The binder covers a largely helical patch on a carrier domain-containing protein from Lachnospiraceae. The first helix and the residues just before it offer a run of acidic side chains, interspersed with methionines and a lysine. Beside them, a later helix ends in a lysine, an arginine and a threonine before turning into a loop.

The target sequence is: MEQKEIKDMIKEIVCMISGKKMEIVDDMSLFKYINALDAVYVVMEIEKRTGKNLSGKFKNKSDVMTVNGLTKLLL

The binder is a nanobody of 114 residues, which starts as: QVQLVESGGGLVQAEGSLRLSCLVSGDIRYVIAMGWYRQAPGKQREFVARIYSSGSLDYADSVRGRFTISKDNSKKTLYLQMGSLQPEDTAVYYCRLKQQQEYWGQGTQVTVSS

Structure prediction before any mutation:
Amino acid sequence: MEQKEIKDMIKEIVCMISGKKMEIVDDMSLFKYINALDAVYVVMEIEKRTGKNLSGKFKNKSDVMTVNGLTKLLL
Amino acid sequence: QVQLVESGGGLVQAEGSLRLSCLVSGDIRYVIAMGWYRQAPGKQREFVARIYSSGSLDYADSVRGRFTISKDNSKKTLYLQMGSLQPEDTAVYYCRLKQQQEYWGQGTQVTVSS
């Protein structure tokens, strides 16, 4: 699985869920762009598209909610 | 399950053009990326071109400006238009589709003569 493909997918999902076209910075907290409810929907959509289970991968949730953090979990 | 079938390869003279096609069959609701890769004899398979799920495009530096990737969703077909072909473009070209699993076609031979 290629890193660039995962990053593109995450950014597309964030924009889709928020209803806005945005330039998303890979290390920026996604909470700069979306609220907590939207973040749940983003994770659910990632799981649907990839078939990966992300439950329990957010133990501390510190820097995981970035494009880079989610990409690392999906590699 | 997804199946990919490449076509359009062949023998062509340097500076010539070819158009590769990749017919996609099966359930493709959650495609993350589609693309073309190539492998010359004795070399590792290398990236050529990609369409991301967003619709954005990416090219290897060696083909940028000469090759164009596109798709036709109604025909479930991925294309690679290859122009200004050189002998170093000689390889087996593979179609790739990524969703939950990664799928590859059988490959089609492109041979560019001097």

Every structure and binding outcome here comes from a model, and none is a measurement. Residues are numbered sequentially along each chain, not by an antibody scheme, and replacements are always in the binder.

At the start, the binder's R50 forms salt bridges with the target's E2 and E5, its R96 with E5, and its D58 with K4. Two CDR2 serines hydrogen bond to the target's D8, while CDR1 and CDR3 reach the end of the later helix. Each candidate is made from the working design, the best so far, and compared with it.

The first candidate changes Y to W at position 52 and S to N at position 54, both in CDR2, and predicted binding is greatly reduced. Y52 lies against the target's K4, E5 and D8, and S54 hydrogen bonds to D8. The candidate has no reliable pose from which to read new contacts. Both new side chains are larger and may crowd the helix, so the originals stay.

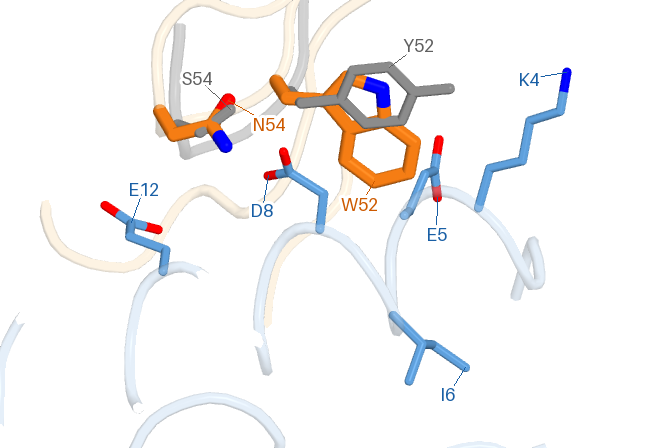
Y to W at position 52 and S to N at position 54 on the earlier pose near target K4, E5 and D8, with old side chains gray, new ones orange and target residues blue. Dashes in these pictures mark polar contacts in a single prediction; a bond that most other predictions lack is treated as absent in the text.

With R to E at position 50 in CDR2 and S to T at position 54, computed binding goes down sharply. The model cannot place this binder with confidence. Glutamate puts a negative charge where arginine pairs with the target's E2 and E5, making repulsion a likely cause, though threonine could also disturb the bonds to D8. Neither is kept.

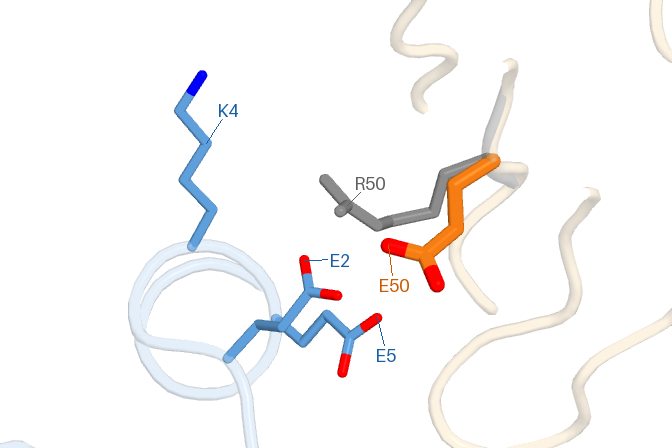
R to E at position 50, laid onto the earlier pose beside target E2 and E5.

Replacing Y with L at position 52 and Q with S at position 100, in CDR3, gives a candidate far superior by the score. Leucine keeps tyrosine's contacts with the target's E5 and D8 but leaves K4, against which the binder's D58 now packs. Q100 bonds to the backbone of the target's K48 and rests on T50 and G51, whereas S100 makes a backbone-to-backbone hydrogen bond with R49. The binder's S53 also gains contact with M9 and loses a bond to E12. Smaller side chains may let the loops settle closer, but neither replacement can be credited alone. Both enter the working design.

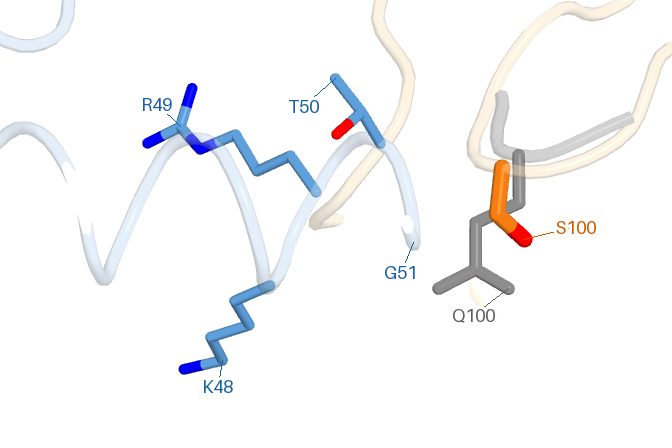
Q to S at position 100, with target K48, R49, T50 and G51.

The next pair, A to Y at position 33 in CDR1 and R to V at position 50, is predicted to destabilize the complex severely. Both original residues sit against the target's E5, and no dependable pose emerges without them. Valine cannot form arginine's salt bridges, and tyrosine may not fit in alanine's space. The pair is dropped.

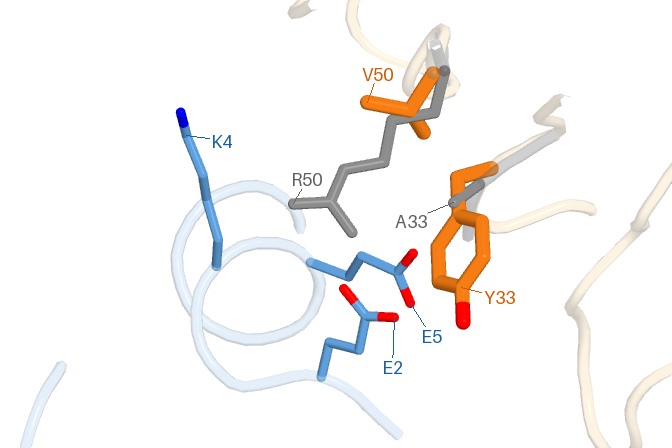
R to V at position 50 and A to Y at position 33, overlaid on the earlier pose near target E2 and E5.

Computed binding falls steeply with I to V at position 32 in CDR1 and R to V at position 96 in CDR3. I32 covers the target's E5 and M9, and R96 is the second arginine paired with E5. The new pose is uncertain, but shortening a hydrophobic contact or removing a charge partner could each be costly. The working design stands.

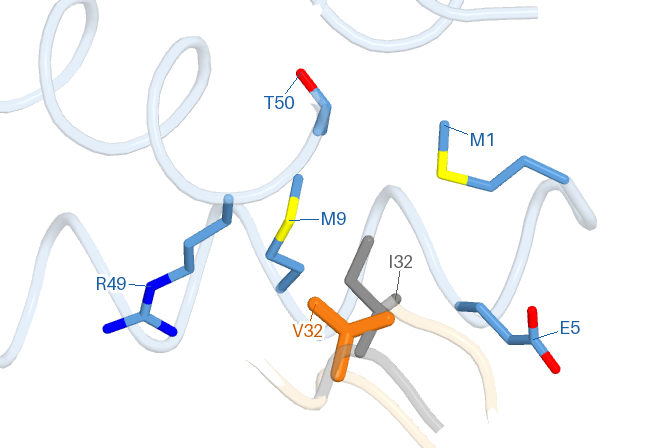
I to V at position 32 on the earlier pose, near target E5 and M9.

Changing S to Y at position 53 in CDR2 and K to Q at position 98 in CDR3 improves predicted binding. Tyrosine keeps serine's backbone bond to the target's D8 and its contact with M9, then reaches further to lie against E12 and R49 and hydrogen bond to R49. A ring tipped with a hydroxyl suits this mix of nonpolar and charged surface. Glutamine touches the target's M1 just as lysine does. The contacts point toward tyrosine, although the two effects are not separated, and both replacements are carried forward.

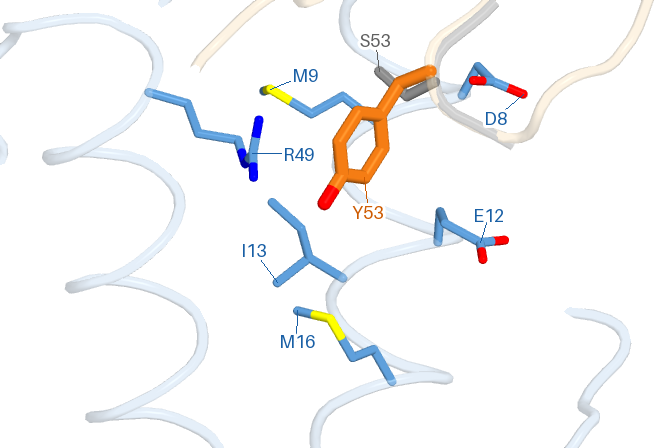
S to Y at position 53, among target D8, M9, E12 and R49.

A candidate with Y to Q at position 30 in CDR1 and S to W at position 100 is far inferior by the score. Y30 rests on the target's K48 and R49, and S100 on T50. No trustworthy pose results. Glutamine lacks a flat face to lay against those long side chains, and tryptophan may be too bulky for the end of the helix. Both are discarded.

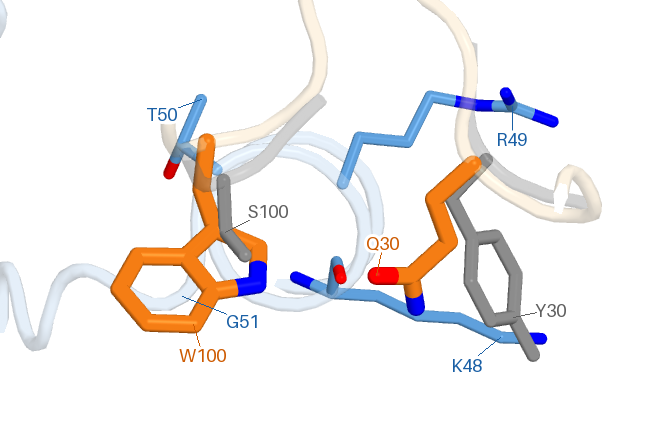
S to W at position 100 and Y to Q at position 30, set on the earlier pose by target K48, R49 and T50.

On its own, A to K at position 33 greatly reduces predicted binding and is not kept. Alanine sits against the target's E5, so a positive charge might seem attractive, yet the model finds no convincing pose. The binder's R50 and R96 already pair with that glutamate. Like the earlier tyrosine, lysine probably needs more room than the site offers.

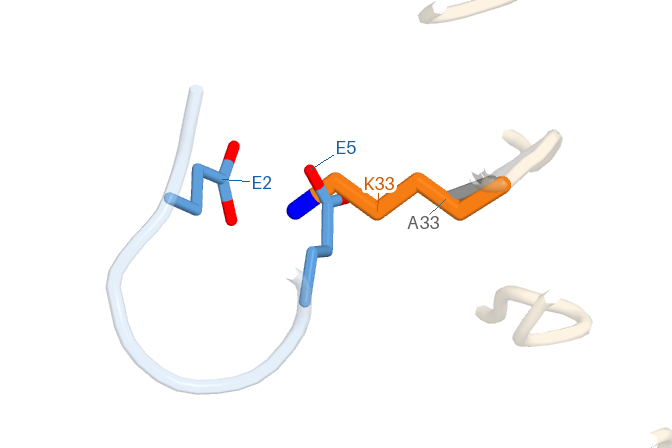
A to K at position 33 on the earlier pose, beside target E2 and E5.

Computed binding goes up with V to W at position 31 in CDR1. Valine only grazes the target's R49, while W31 has a backbone hydrogen bond to it. A backbone bond does not require an indole ring, so the benefit may be indirect, perhaps through the shape of the loop. Tryptophan joins the working design.

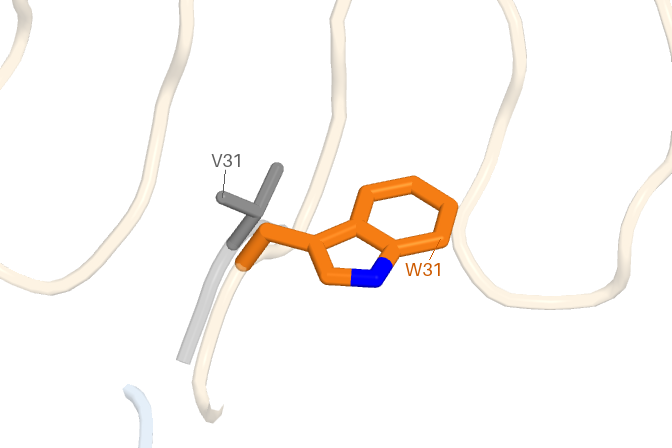
V to W at position 31, with no target residue close enough to be drawn.

Together, Y to W at position 30 and S to D at position 100 are predicted to destabilize the complex strongly. W30 keeps contact with the target's K48 but leaves R49. D100 still touches T50 but lacks serine's backbone bond to R49. The binder's W31 and I32 lose their contacts with R49 too, suggesting that several residues depend on one arrangement around this arginine. The pair is set aside.

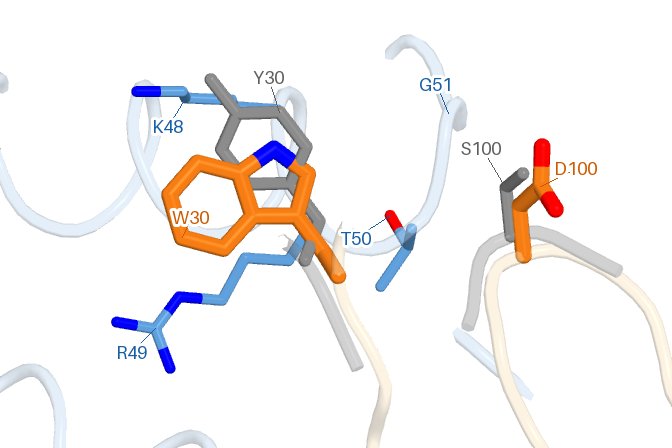
S to D at position 100 and Y to W at position 30, with target K48, R49 and T50.

Predicted binding is much reduced by R to N at position 50 with L to I at position 52, and neither is adopted. The model gives no firm placement. Asparagine is too short and too neutral to reproduce the salt bridges to the target's E2 and E5. Isoleucine branches nearer the backbone than leucine and may fit differently against E5 and D8.

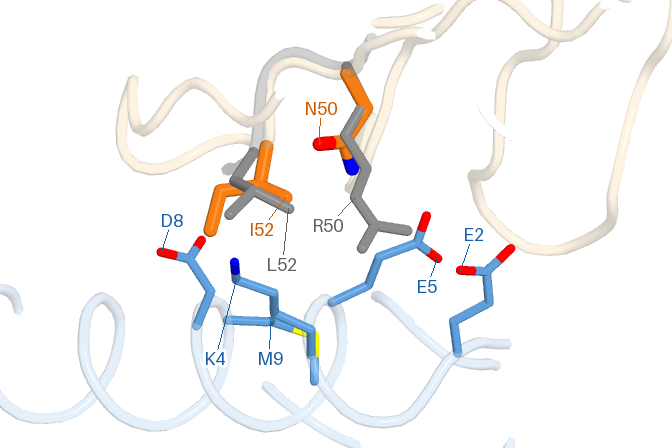
R to N at position 50 and L to I at position 52, superposed on the earlier pose near target E2, E5 and D8.

Combining R to G at position 50 with D to S at position 58, in CDR2, sends computed binding far down. The original residues supply salt bridges to the target's E2, E5 and K4, which neither newcomer can form. That loss plausibly explains why no credible pose appears, and both charges are retained.

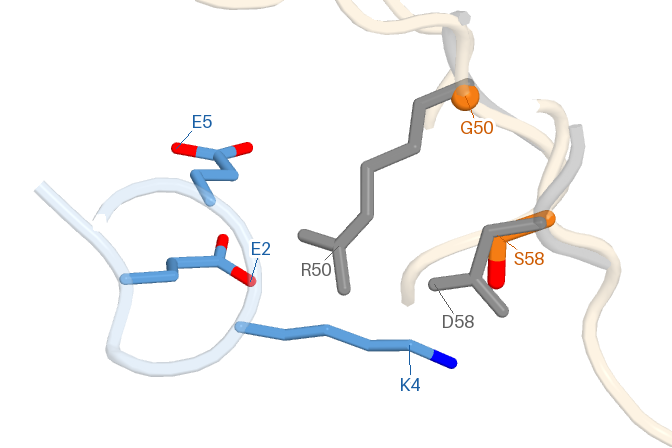
D to S at position 58 and R to G at position 50 on the earlier pose, with target E2, K4 and E5.

The single replacement of Y with N at position 53 is far inferior by the score, so tyrosine remains. The pose becomes uncertain. Asparagine can hydrogen bond, but probably cannot span the target's M9, E12 and R49 as the ring does. Lost reach may not be the whole explanation, since the smaller serine supports a pose in earlier designs.

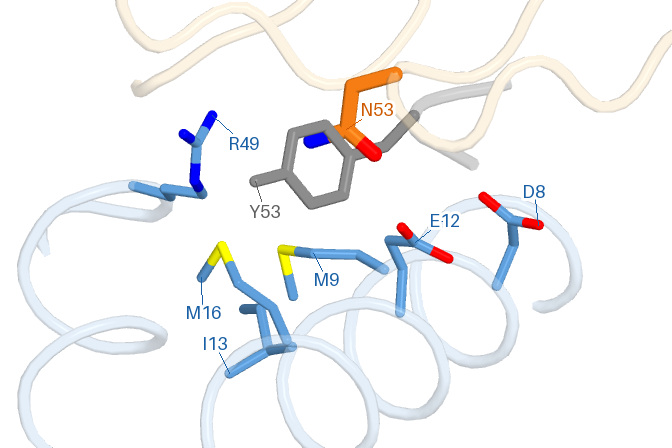
Y to N at position 53, laid onto the earlier pose among target D8, M9, E12 and R49.

With Y to Q at position 53 and D to L at position 58, predicted binding is again heavily reduced. Glutamine is longer than asparagine but still offers no ring to the target's M9 and R49, and leucine cannot pair with the charge of K4. With no reliable pose, either could be responsible, and both are left behind.

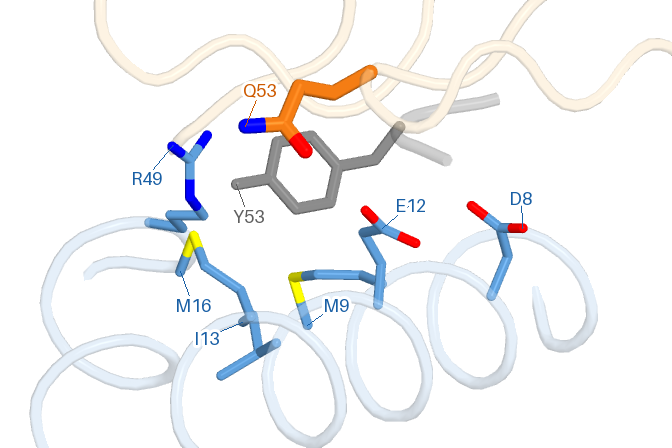
Y to Q at position 53 on the earlier pose, near target M9, E12 and R49.

Replacing R with L at position 29 in CDR1 and D with S at position 58 is predicted to destabilize the complex greatly. R29 only brushes the target's R49, whereas D58 forms a salt bridge with K4. The model cannot settle the new complex. Losing that bridge is the more obvious suspect, though R29 may help shape its loop. The working design keeps both originals.

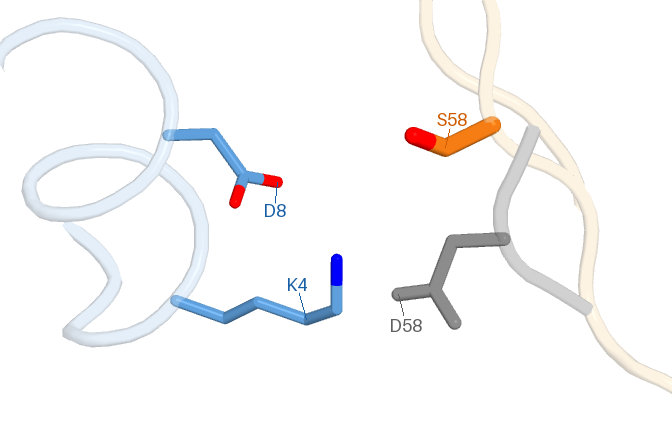
D to S at position 58, with target K4 and D8.

Computed binding drops a long way for R to W at position 50 with S to Q at position 100. No secure pose is found. Tryptophan brings bulk but no charge for the target's E2 and E5, and the return to glutamine may disturb the backbone bond to R49. This pair is not taken up.

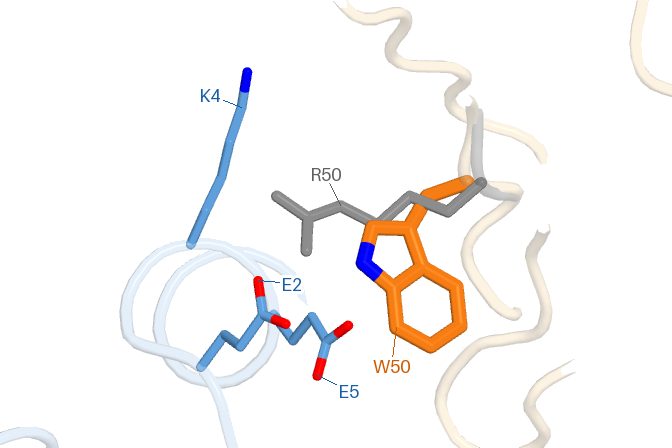
R to W at position 50, overlaid on the earlier pose beside target E2 and E5.

Tried alone, S to N at position 54 is far inferior by the score. Asparagine keeps both kinds of hydrogen bond to the target's D8 and the contact with E12, and even adds packing against D8. The contacts do not explain this result. Serine stays, and asparagine may also have contributed to the first candidate's decline.

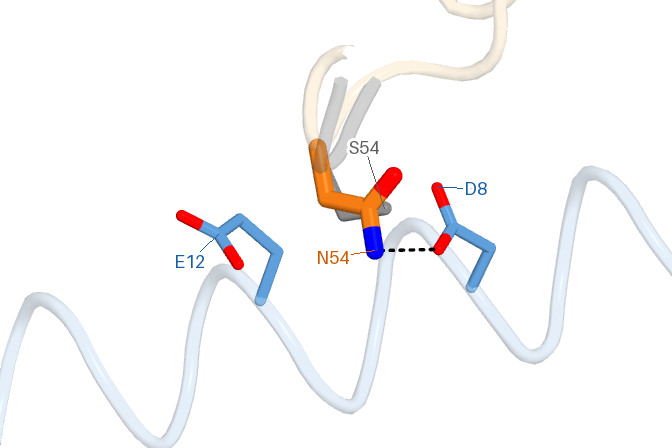
S to N at position 54, with target D8 and E12.

Changing Y to F at position 30 and S to D at position 100 reduces predicted binding substantially. F30 no longer lies on the target's K48 and R49, instead touching M16 and making a backbone bond to R49. D100 loses serine's backbone bond and its contact with T50, and only skims R49. The binder seems to shift, and neither replacement is kept. Aspartate appears in both candidates that keep a pose but lose this backbone bond, although it is never tested alone.

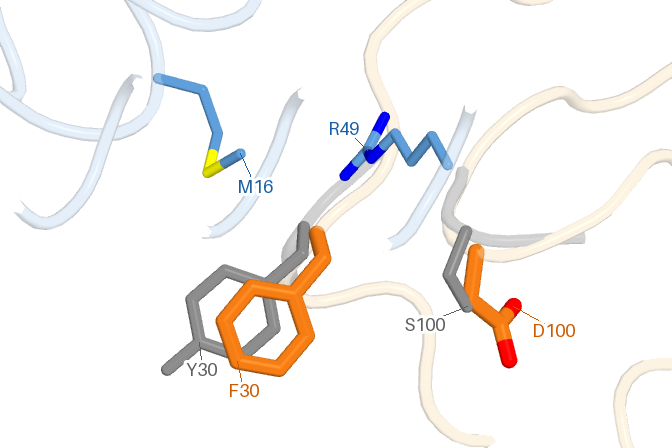
Y to F at position 30 and S to D at position 100, with the old binder laid onto the new pose near target M16 and R49.

The best design overall carries V to W at position 31, Y to L at position 52, S to Y at position 53, K to Q at position 98 and Q to S at position 100. Its modelled interface is confident, and it is far superior to the start by the score.

Its sequence is: QVQLVESGGGLVQAEGSLRLSCLVSGDIRYWIAMGWYRQAPGKQREFVARILYSGSLDYADSVRGRFTISKDNSKKTLYLQMGSLQPEDTAVYYCRLQQSQEYWGQGTQVTVSS

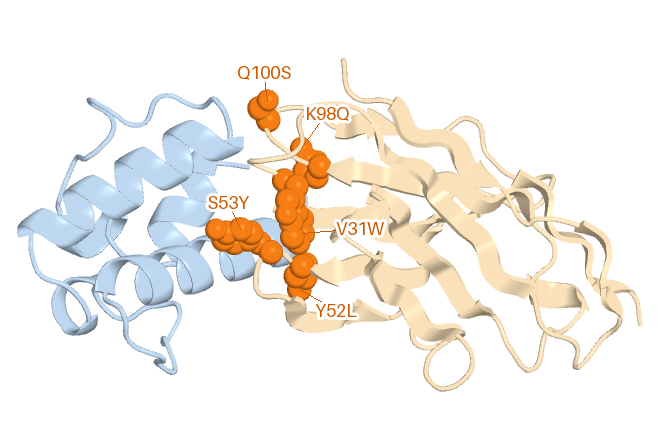
The whole final complex, with the target pale blue, the binder pale orange and side chains that differ from the start as orange spheres.

Against this target, the predictions favor matched charges along the first helix. The binder's R50 and R96 meet the target's E5, R50 and the framework residue Y37 meet E2, and D58 meets K4. Every candidate that removes one of these binder charges fares far worse, though always with a second replacement. Close to the helix, they favor compact residues: alanine at position 33, leucine at 52 and serine at 54, with isoleucine at 32 covering the target's M9.

Around the target's R49, the predictions favor tyrosines at binder positions 30 and 53, tryptophan at 31, and serine at 100 with its backbone bond intact. They argue against lysine at 33, asparagine at 53 or 54 and, less directly, bulky or acidic residues at 100 or any change that pulls CDR1 and CDR3 away from that arginine.